Q: The target is Immunity protein 26, and the binder is a nanobody, with each chain numbered sequentially as shown.
Target sequence: MTEFAFTCTGVRADRFAAGPTLVFRLRITATGDEPVHAMALRCQIRIEPAKRGYENAEAEGLADLFGERSRWGSTLQPVQFAQVSVMVPAFTEETETDLVVPCTYDMDIAATRYFDALTSGEVPLLMLFSGTAFTGAGGFRVEPVPWDREAVFRMPVATWREMVEQHFPGCGWIRLPRDTMDALLAFRSRRALPSWEATVRALLDESGGAPPAPPRRFSLTGITSTTGRTAP
Starting nanobody sequence: QVKLEESGGGLVQAGGSLRLSCAASGRTSDIIAEGWFRQTPGKERELVAAIILQLGSTHYADSVKGRFTISRDNAKSTVYLQMNSLKPEDTAVYYCAAARLGGGWQYWGPGTQVTVSS

The predicted pose of the binder on its target:
């Protein structure tokens, strides 16, 4: 039986992907004399929040995920980040392959909130491997990747921030319940605002002090015809 | 479940050719490799050829290298074995097999007889 070991040796933001994407470099070693003809590999990636320290500002940003810092002894639980698969080509002793992780809207919102709350340092990750290897010098055997194969890796927070900046320069994202989204749509339409940025800016200006200048510099007689009169 | 069904077996003279087909049906999305095995009476099944679906890479037993070719039509979920320059020792029941993630050669066809006469 071939013994396999997995090491994550790095991560990068993929500047050429269509959306925000992280690429982890994985080194796979096989002990034994037999070639590996291929490996169908599955990797679950989890964040282990309890395996780093946090500054006060980071802790404040994490309160909606984990509660107040005094409760973290019971609330700092692993967060699922990703699940990916790769088909590893033939190798004999050692190979490197990429684990490509799209970080889009369908990524777990808890993972996104976690990454966004961090200002510096590294994200402690646990990678859990499973799969099937096709091996044999004079044959073609099918062997399982043992279920207990894992790797730890500490991803720089800067790498996450670089990925976000490359695809959303100077931007962030939010997820809203539909009823909140409908209210925002109504507000945007009522005010004739040209974008979501303008919509949120208008709301912030009204809540933070001086109201935005009303469009009274435009002609008020430009009111559209009341074709909105109902014809019941 | 995956169901495999072979066809194309028969009688052929030494030096001739046959092409075996194996159609897969059912939940084929978890199949990662397909292969051909053969068995003569009183002997263990032996791997003849295998193909790894996502990579397209192939593997052959030494006894058939250069004579047999495995290929796959992904649209039809069908794997083929082109057998050229057949020899009497190639006479066997040929089985199609499929492997899925996390398992071994889990799915098997009923087999098809190939007989090579001298």
């Amino acid at each position: 039986m071939t013994e396999f070991a997995f090491t994550c040796t790095g991560v990068r933001a993929d500047r050429f992907a269509a959306g925000p994407t992280l690429v982890f470099r994985l080194r796979i070693t096989a002990t034994g004399d037999e070639p590996v003809h291929a490996m169908a590999l599955r990797c679950q990636i989890r964040i282990e929040p309890a395996k780093r320290g946090y500054e006060n500002a980071e802790a404040e940003g994490l309160a909606d995920l984990f509660g107040e810092r005094s409760r973290w002894g019971s609330t700092l639980q692993p967060v699922q980040f990703a699940q990916v698969s790769v088909m590893v080509p033939a190798f004999t002793e050692e190979t490197e392959t990429d684990l490509v992780v799209p970080c889009t809207y369908d990524m777990d919102i808890a993972a996104t909130r976690y990454f966004d709350a961090l200002t510096s340092g590294e994200v402690p990750l646990l990678m859990l491997f499973s799969g099937t290897a096709f091996t044999g010098a004079g044959g073609f055997r099918v062997e399982p990747v043992p279920w207990d194969r894992e790797a730890v890796f500490r991803m720089p927070v800067a790498t996450w921030r670089e990925m976000v900046e490359q695809h959303f320069p100077g931007c962030g994202w939010i997820r809203l319940p539909r009823d909140t989204m409908d209210a925002l749509l109504a507000f945007r339409s009522r005010r004739a605002l040209p974008s979501w940025e303008a919509t949120v800016r208008a709301l912030l200006d009204e809540s933070g002090g001086a109201p935005p200048a009303p469009p009274r510099r435009f002609s008020l007689t430009g009111i559209t015809s009341t074709t909105g009169r109902t014809a019941p | 479940q995956v169901k495999l069904e072979e066809s194309g077996g028969g009688l052929v003279q030494a030096g001739g050719s046959l092409r075996l087909s194996c159609a897969a049906s059912g939940r084929t999305s978890d199949i990662i490799a397909e292969g051909w095995f053969r068995q003569t009476p009183g002997k263990e099944r032996e791997l003849v050829a295998a193909i790894i679906l996502q990579l397209g890479s192939t593997h052959y037993a030494d006894s058939v290298k250069g004579r047999f070719t495995i290929s796959r039509d992904n649209a039809k979920s069908t794997v083929y074995l082109q057998m050229n320059s057949l020899k009497p020792e190639d006479t066997a029941v040929y089985y199609c097999a499929a492997a899925r993630l996390g398992g071994g050669w889990q799915y098997w066809g009923p087999g098809t007889q190939v007989t090579v006469s001298s």
Everything said here about structure or binding is inferred by computation; none of it has been observed in an experiment. Round one is L55→K, in CDR2. Is the L55→K variant predicted to be the better binder here?

A: No, it is predicted worse, so the starting design stays the current lead. In that design, the binder's L55 rests against the target's M87, a greasy side chain on a β-strand. K55 still reaches M87, but it brings a positive charge and finds no partner for it. That mismatch is the likely problem, though this is an inference. Nearby, the binder's I52 also loses its contacts with the target's A38 and M87, while A99 in CDR3 picks up one with V142.

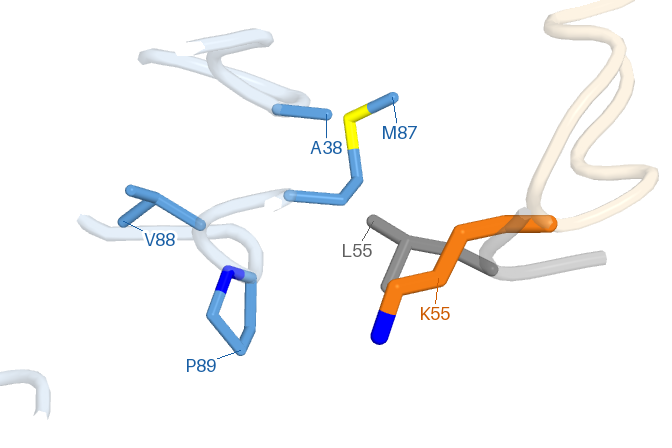
Close-up of L55→K, with the old side chain gray, the new one orange and the target's A38, M87, V88 and P89 blue. In every panel, a dashed line is a polar contact in that particular model; the discussion ignores those that don't recur across predictions.

Q: Back to the starting design, then, and to I52→V, also in CDR2. In which direction does I52→V push binding?

A: Nowhere; it is predicted to stay about level, and the lead is unchanged. I52 sits among five target residues: H37, A38, M87, F134 and F140. V52 is one carbon shorter and keeps A38, M87 and F140, but no longer touches H37 or F134. The swap trades one greasy, branched side chain for a slightly smaller one, which may be why so little changes.

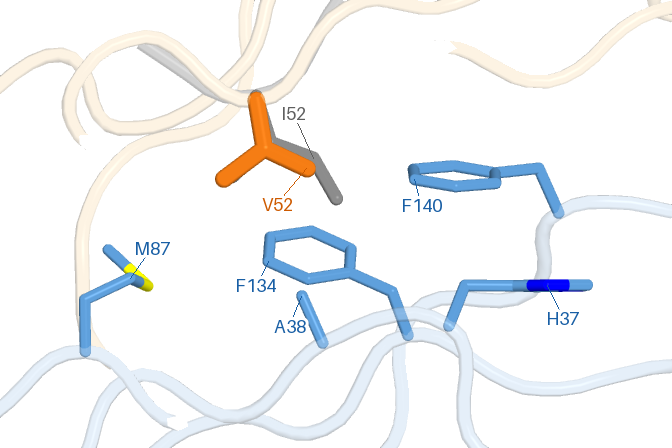
Close-up of I52→V, showing the target's H37, A38, M87, F134 and F140.

Q: Position 55 again, this time with an aromatic ring: L55→F on the starting design. Worth it?

A: Not for binding; no real change is expected, and the edit isn't kept. F55 covers more of the target than L55 does, touching A38, V88 and P89 as well as M87. Elsewhere, though, the binder's I52 lets go of M87, and H59 loses its hydrogen bond to the backbone of the target's G139. The new contacts and the lost ones may roughly cancel out.

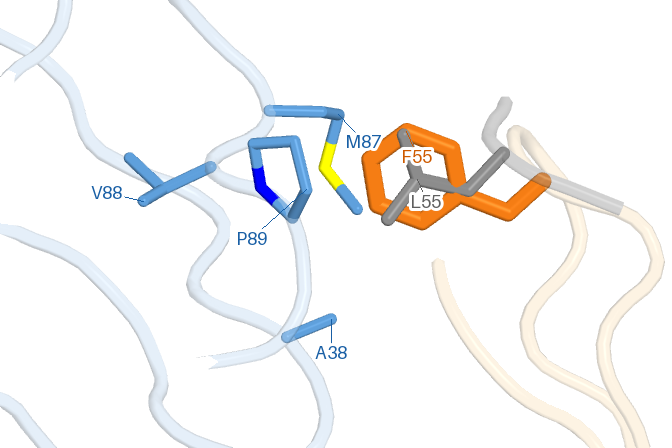
Close-up of L55→F, showing the target's A38, M87, V88 and P89.

Q: Next is A50→F, at the start of CDR2, again on the starting design. Is the A50→F variant predicted to be the better binder?

A: No, predicted worse, so the starting design still leads. The small A50 touches only the target's F140. F50 reaches H37, F134 and F140, which looks like a gain when viewed alone. But its neighbors shift: the binder's I52 loses F140, and H59 gives up G139, including the hydrogen bond to its backbone, and bonds to H37 instead. A plausible reading is that the ring is too bulky for this spot and disturbs contacts that were already working.

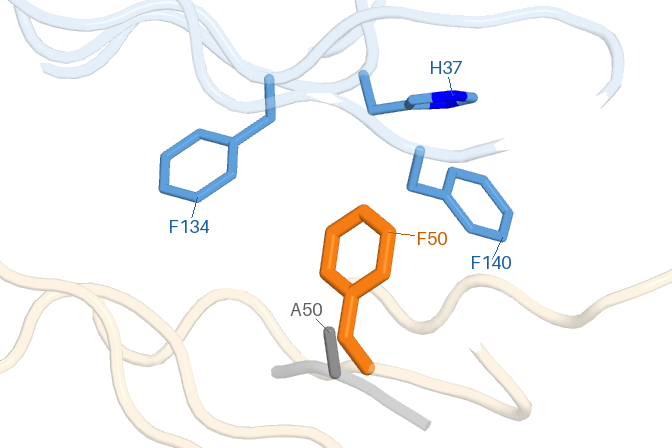
Close-up of A50→F, showing the target's H37, F134 and F140.

Q: Position 55 once more, now with a small polar residue: L55→T on the starting design. In which direction does it push binding?

A: Nowhere; the prediction is about level, and the lead stands. T55 is shorter than L55 and makes only marginal contact with the target's M87. The binder's I52 also loses A38 and M87, and H59 loses its hydrogen bond to the backbone of G139. The one gain is a contact between A99 and V142. On that list the edit ought to cost something, so the contacts don't explain the level result.

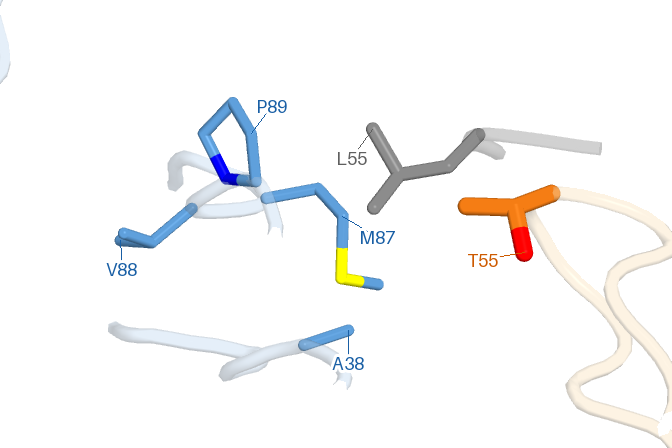
Close-up of L55→T, showing the target's A38, M87, V88 and P89.

Q: Over to CDR3, with G102→I on the starting design. Thinking about G102→I for the binder. Worth it?

A: Probably, yes. A gain in binding is predicted, and G102→I is carried forward into a new current lead. G102 has no side chain; its contribution is a backbone hydrogen bond to the target's T132. I102 adds a greasy side chain that lies against S130 and G131. The hydrogen bonding to T132 isn't lost from the loop, because the backbone of the neighboring L101 takes it up. A99 also gains a contact with F134. The likely benefit is added side-chain contact where there was none.

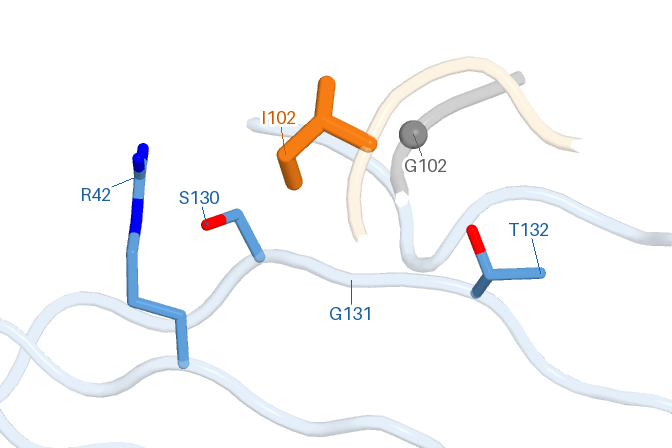
Close-up of G102→I, showing the target's R42, S130, G131 and T132.

Q: With I102 in place, the next edit is H59→L, in CDR2. Is the H59→L variant predicted to be the better binder here?

A: Yes, predicted better, so the current lead now carries both G102→I and H59→L. In the previous lead, H59 touches only the target's F140. L59 touches H37, F134 and F140. The binder's I32 also gains T132, and D62 gains G138, while I52 loses F140, A99 loses F134 and I102 loses G131. A greasy side chain probably suits the two phenylalanines better than the more polar histidine does, and that seems to outweigh the losses.

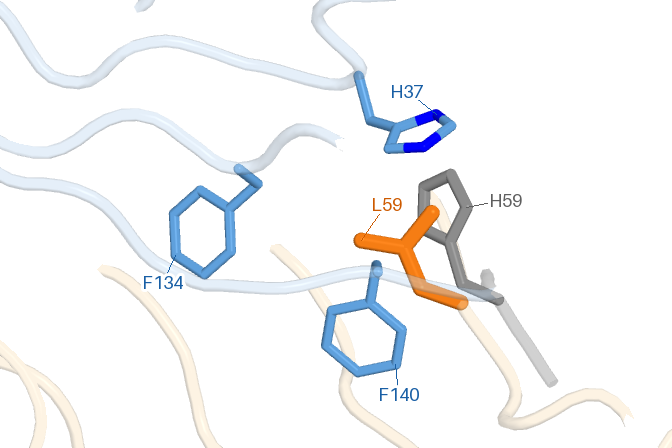
Close-up of H59→L, showing the target's H37, F134 and F140.

Q: Now I102→D, on that lead. The target has an arginine, R42, close by. In which direction does I102→D push binding?

A: Downward, and by a large margin in the prediction, so I102 stays. In this lead, I102 lies against the target's R42 and S130. D102 does form a salt bridge with R42, which on paper looks attractive. But it gives up the greasy contact, and burying a charge has a cost of its own. The inference is that one salt bridge doesn't repay both.

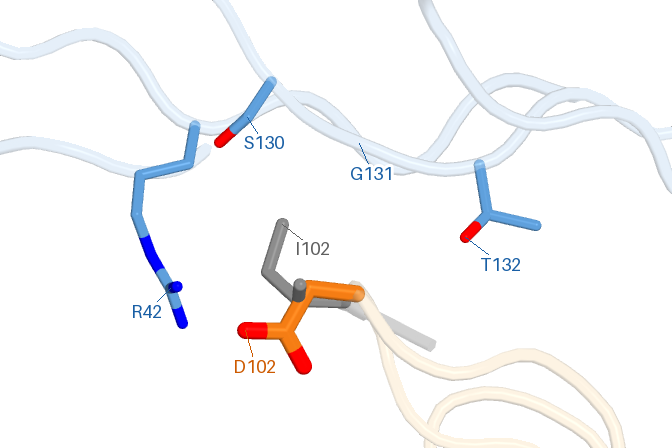
Close-up of I102→D, showing the target's R42, S130, G131 and T132.

Q: Back in CDR2, Q54→E on the same lead. Worth it?

A: Not for binding; no change is expected, and Q54 is kept. Both Q54 and E54 rest against the target's M87, and no other contact shifts. The two side chains are nearly the same size, and the added negative charge finds no partner on the target. That fits a neutral result.

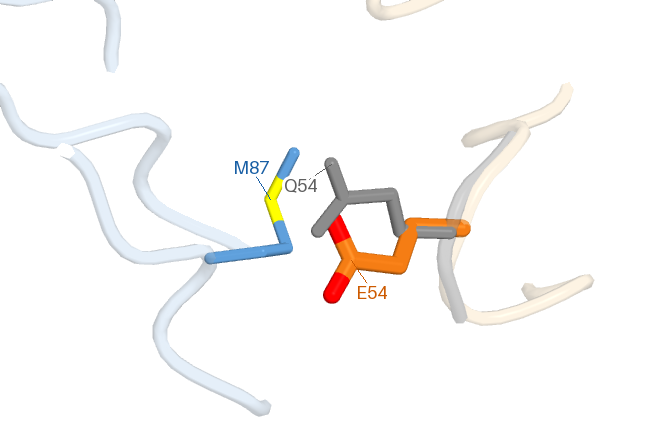
Close-up of Q54→E, showing the target's M87.

Q: Position 59 again: L59→R on the current lead. Is the L59→R variant predicted to be the better binder?

A: No, it is predicted far worse, and L59 stays. L59 touches the target's H37, F134 and F140. R59 keeps H37 and F140 and adds a hydrogen bond to H37, but it loses F134. The binder's D62 also loses G138, though I52 regains F140. The likely trouble is a long, charged side chain placed among aromatic residues, with no acidic partner in the contacts to balance it.

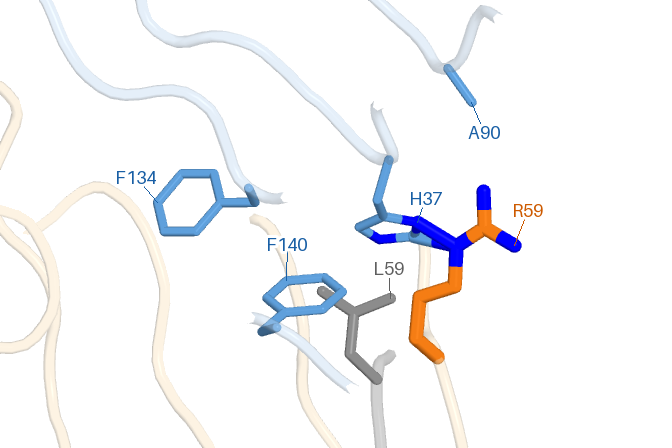
Close-up of L59→R, showing the target's H37, A90, F134 and F140.

Q: Position 52 returns as well, with I52→T on the current lead. In which direction does that push binding?

A: Steeply downward, by the prediction, so I52 is kept. In this lead, I52 touches the target's A38, M87 and F134. For T52 the modelling doesn't settle on a reliable arrangement, so there are no new contacts to compare. Threonine is close to valine in size but carries a polar hydroxyl. Since I52→V came out level on the starting design, polarity is the likelier culprit, though the two edits were tried on different leads.

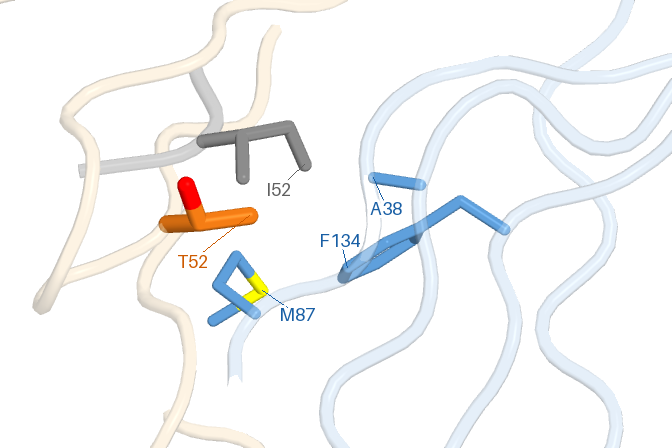
Close-up of I52→T, showing the target's A38, M87 and F134.

Q: Then L55→I, on the same lead. Thinking about L55→I for the binder. Worth it?

A: Probably not; binding is predicted to fall, and L55 stays. L55 touches the target's M87 and P89, while I55 keeps only M87. The two side chains are equally greasy and have the same number of atoms, so the difference must lie in shape. Losing P89 may contribute, but one contact is thin evidence for a plain drop.

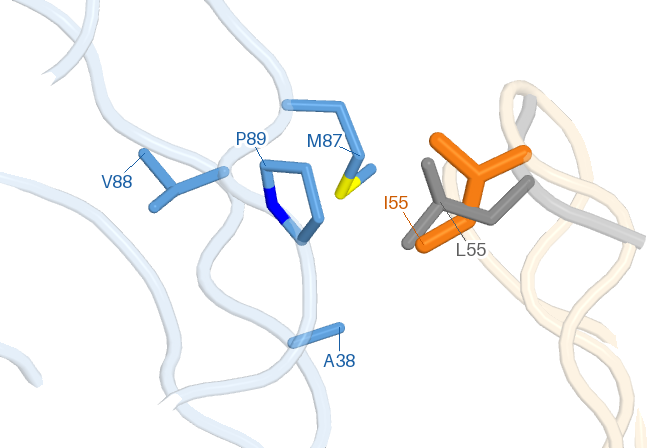
Close-up of L55→I, showing the target's A38, M87, V88 and P89.

Q: Now A99→L, in CDR3, on the current lead. Is the A99→L variant predicted to be the better binder?

A: Yes, predicted better, so A99→L joins G102→I and H59→L in the current lead. A99 has no steady contact with the target here. L99 is long enough to reach F134 and V142, both greasy. The binder's I102 also regains G131, while I52 loses A38. The likely gain is that a side chain doing little now covers a greasy patch.

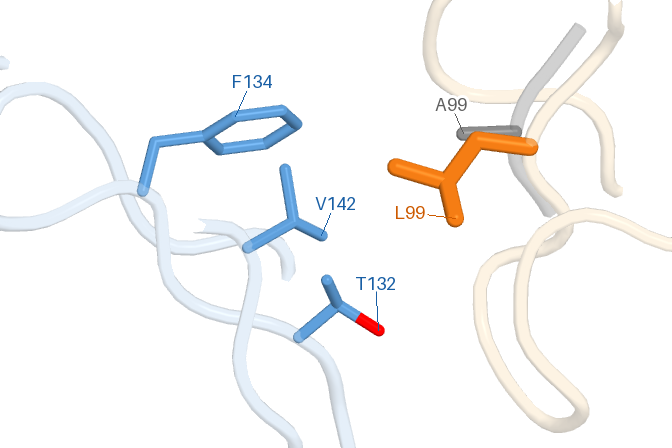
Close-up of A99→L, showing the target's T132, F134 and V142.

Q: Next is I32→F, in CDR1, on that lead. In which direction does I32→F push binding?

A: Downward, and far, by the prediction, so I32 stays. I32 touches the target's A40, T132 and F134. F32 keeps all three and adds A38, M39 and M87, and the binder's A50 and I52 gain contacts too. The contact list gets longer while the prediction gets much worse, so the contacts alone don't explain it. Crowding by the larger ring is a possible reason, but only a guess.

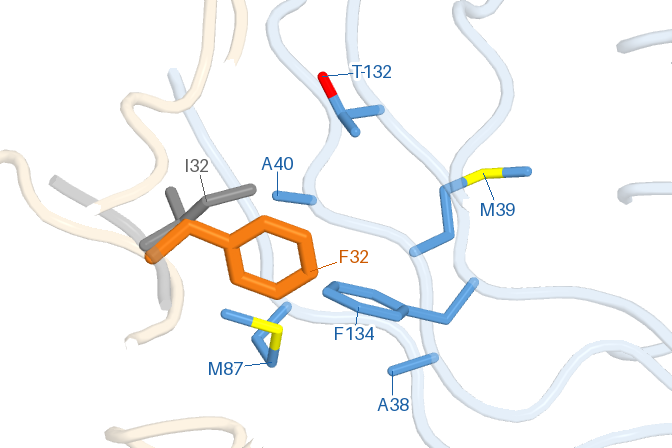
Close-up of I32→F, showing the target's A38, M39, A40, M87, T132 and F134.

Q: Which design stands at the end, and how does it compare with the start?

A: The best is the lead carrying G102→I, H59→L and A99→L, predicted to bind far better than the starting design.
Final nanobody sequence: QVKLEESGGGLVQAGGSLRLSCAASGRTSDIIAEGWFRQTPGKERELVAAIILQLGSTLYADSVKGRFTISRDNAKSTVYLQMNSLKPEDTAVYYCAALRLIGGWQYWGPGTQVTVSS

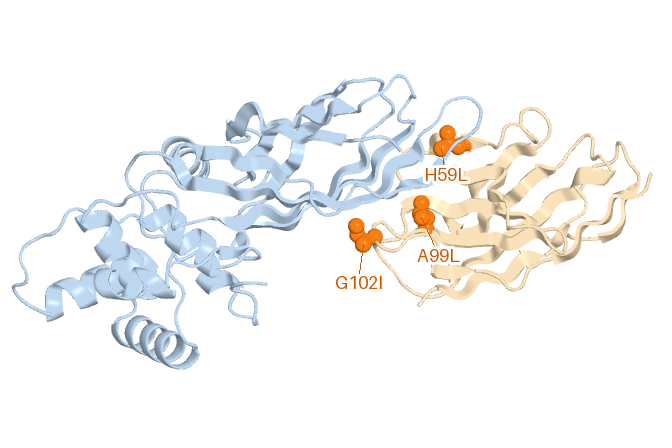
The whole final complex, with the target pale blue, the binder pale orange and the side chains that differ from the start shown as orange spheres.

Q: So what does this target want from a binder?

A: The predictions favor greasy side chains of moderate size, set against a largely greasy face. At 59, leucine beats both histidine and arginine beside the target's H37, F134 and F140. At 99, leucine improves on alanine by reaching F134 and V142. At 102, isoleucine beats glycine and aspartate near S130 and G131, even though aspartate pairs with R42.

Position 52 wants a greasy residue touching M87: valine is tolerated, threonine is not. Position 55 is harder to read. Leucine is never beaten there, phenylalanine and threonine come out level, and lysine and isoleucine do worse, so greasiness alone isn't the rule. Position 54 accepts glutamine or glutamate. At 32 and 50, the original isoleucine and alanine are favored over phenylalanine, a warning against judging an edit by how many contacts it adds.

What to avoid, then, is charge at 55, 59 and 102, and extra bulk at 32 and 50. Some of these comparisons were made on different leads, so a residue that is tolerated in one may not be in another.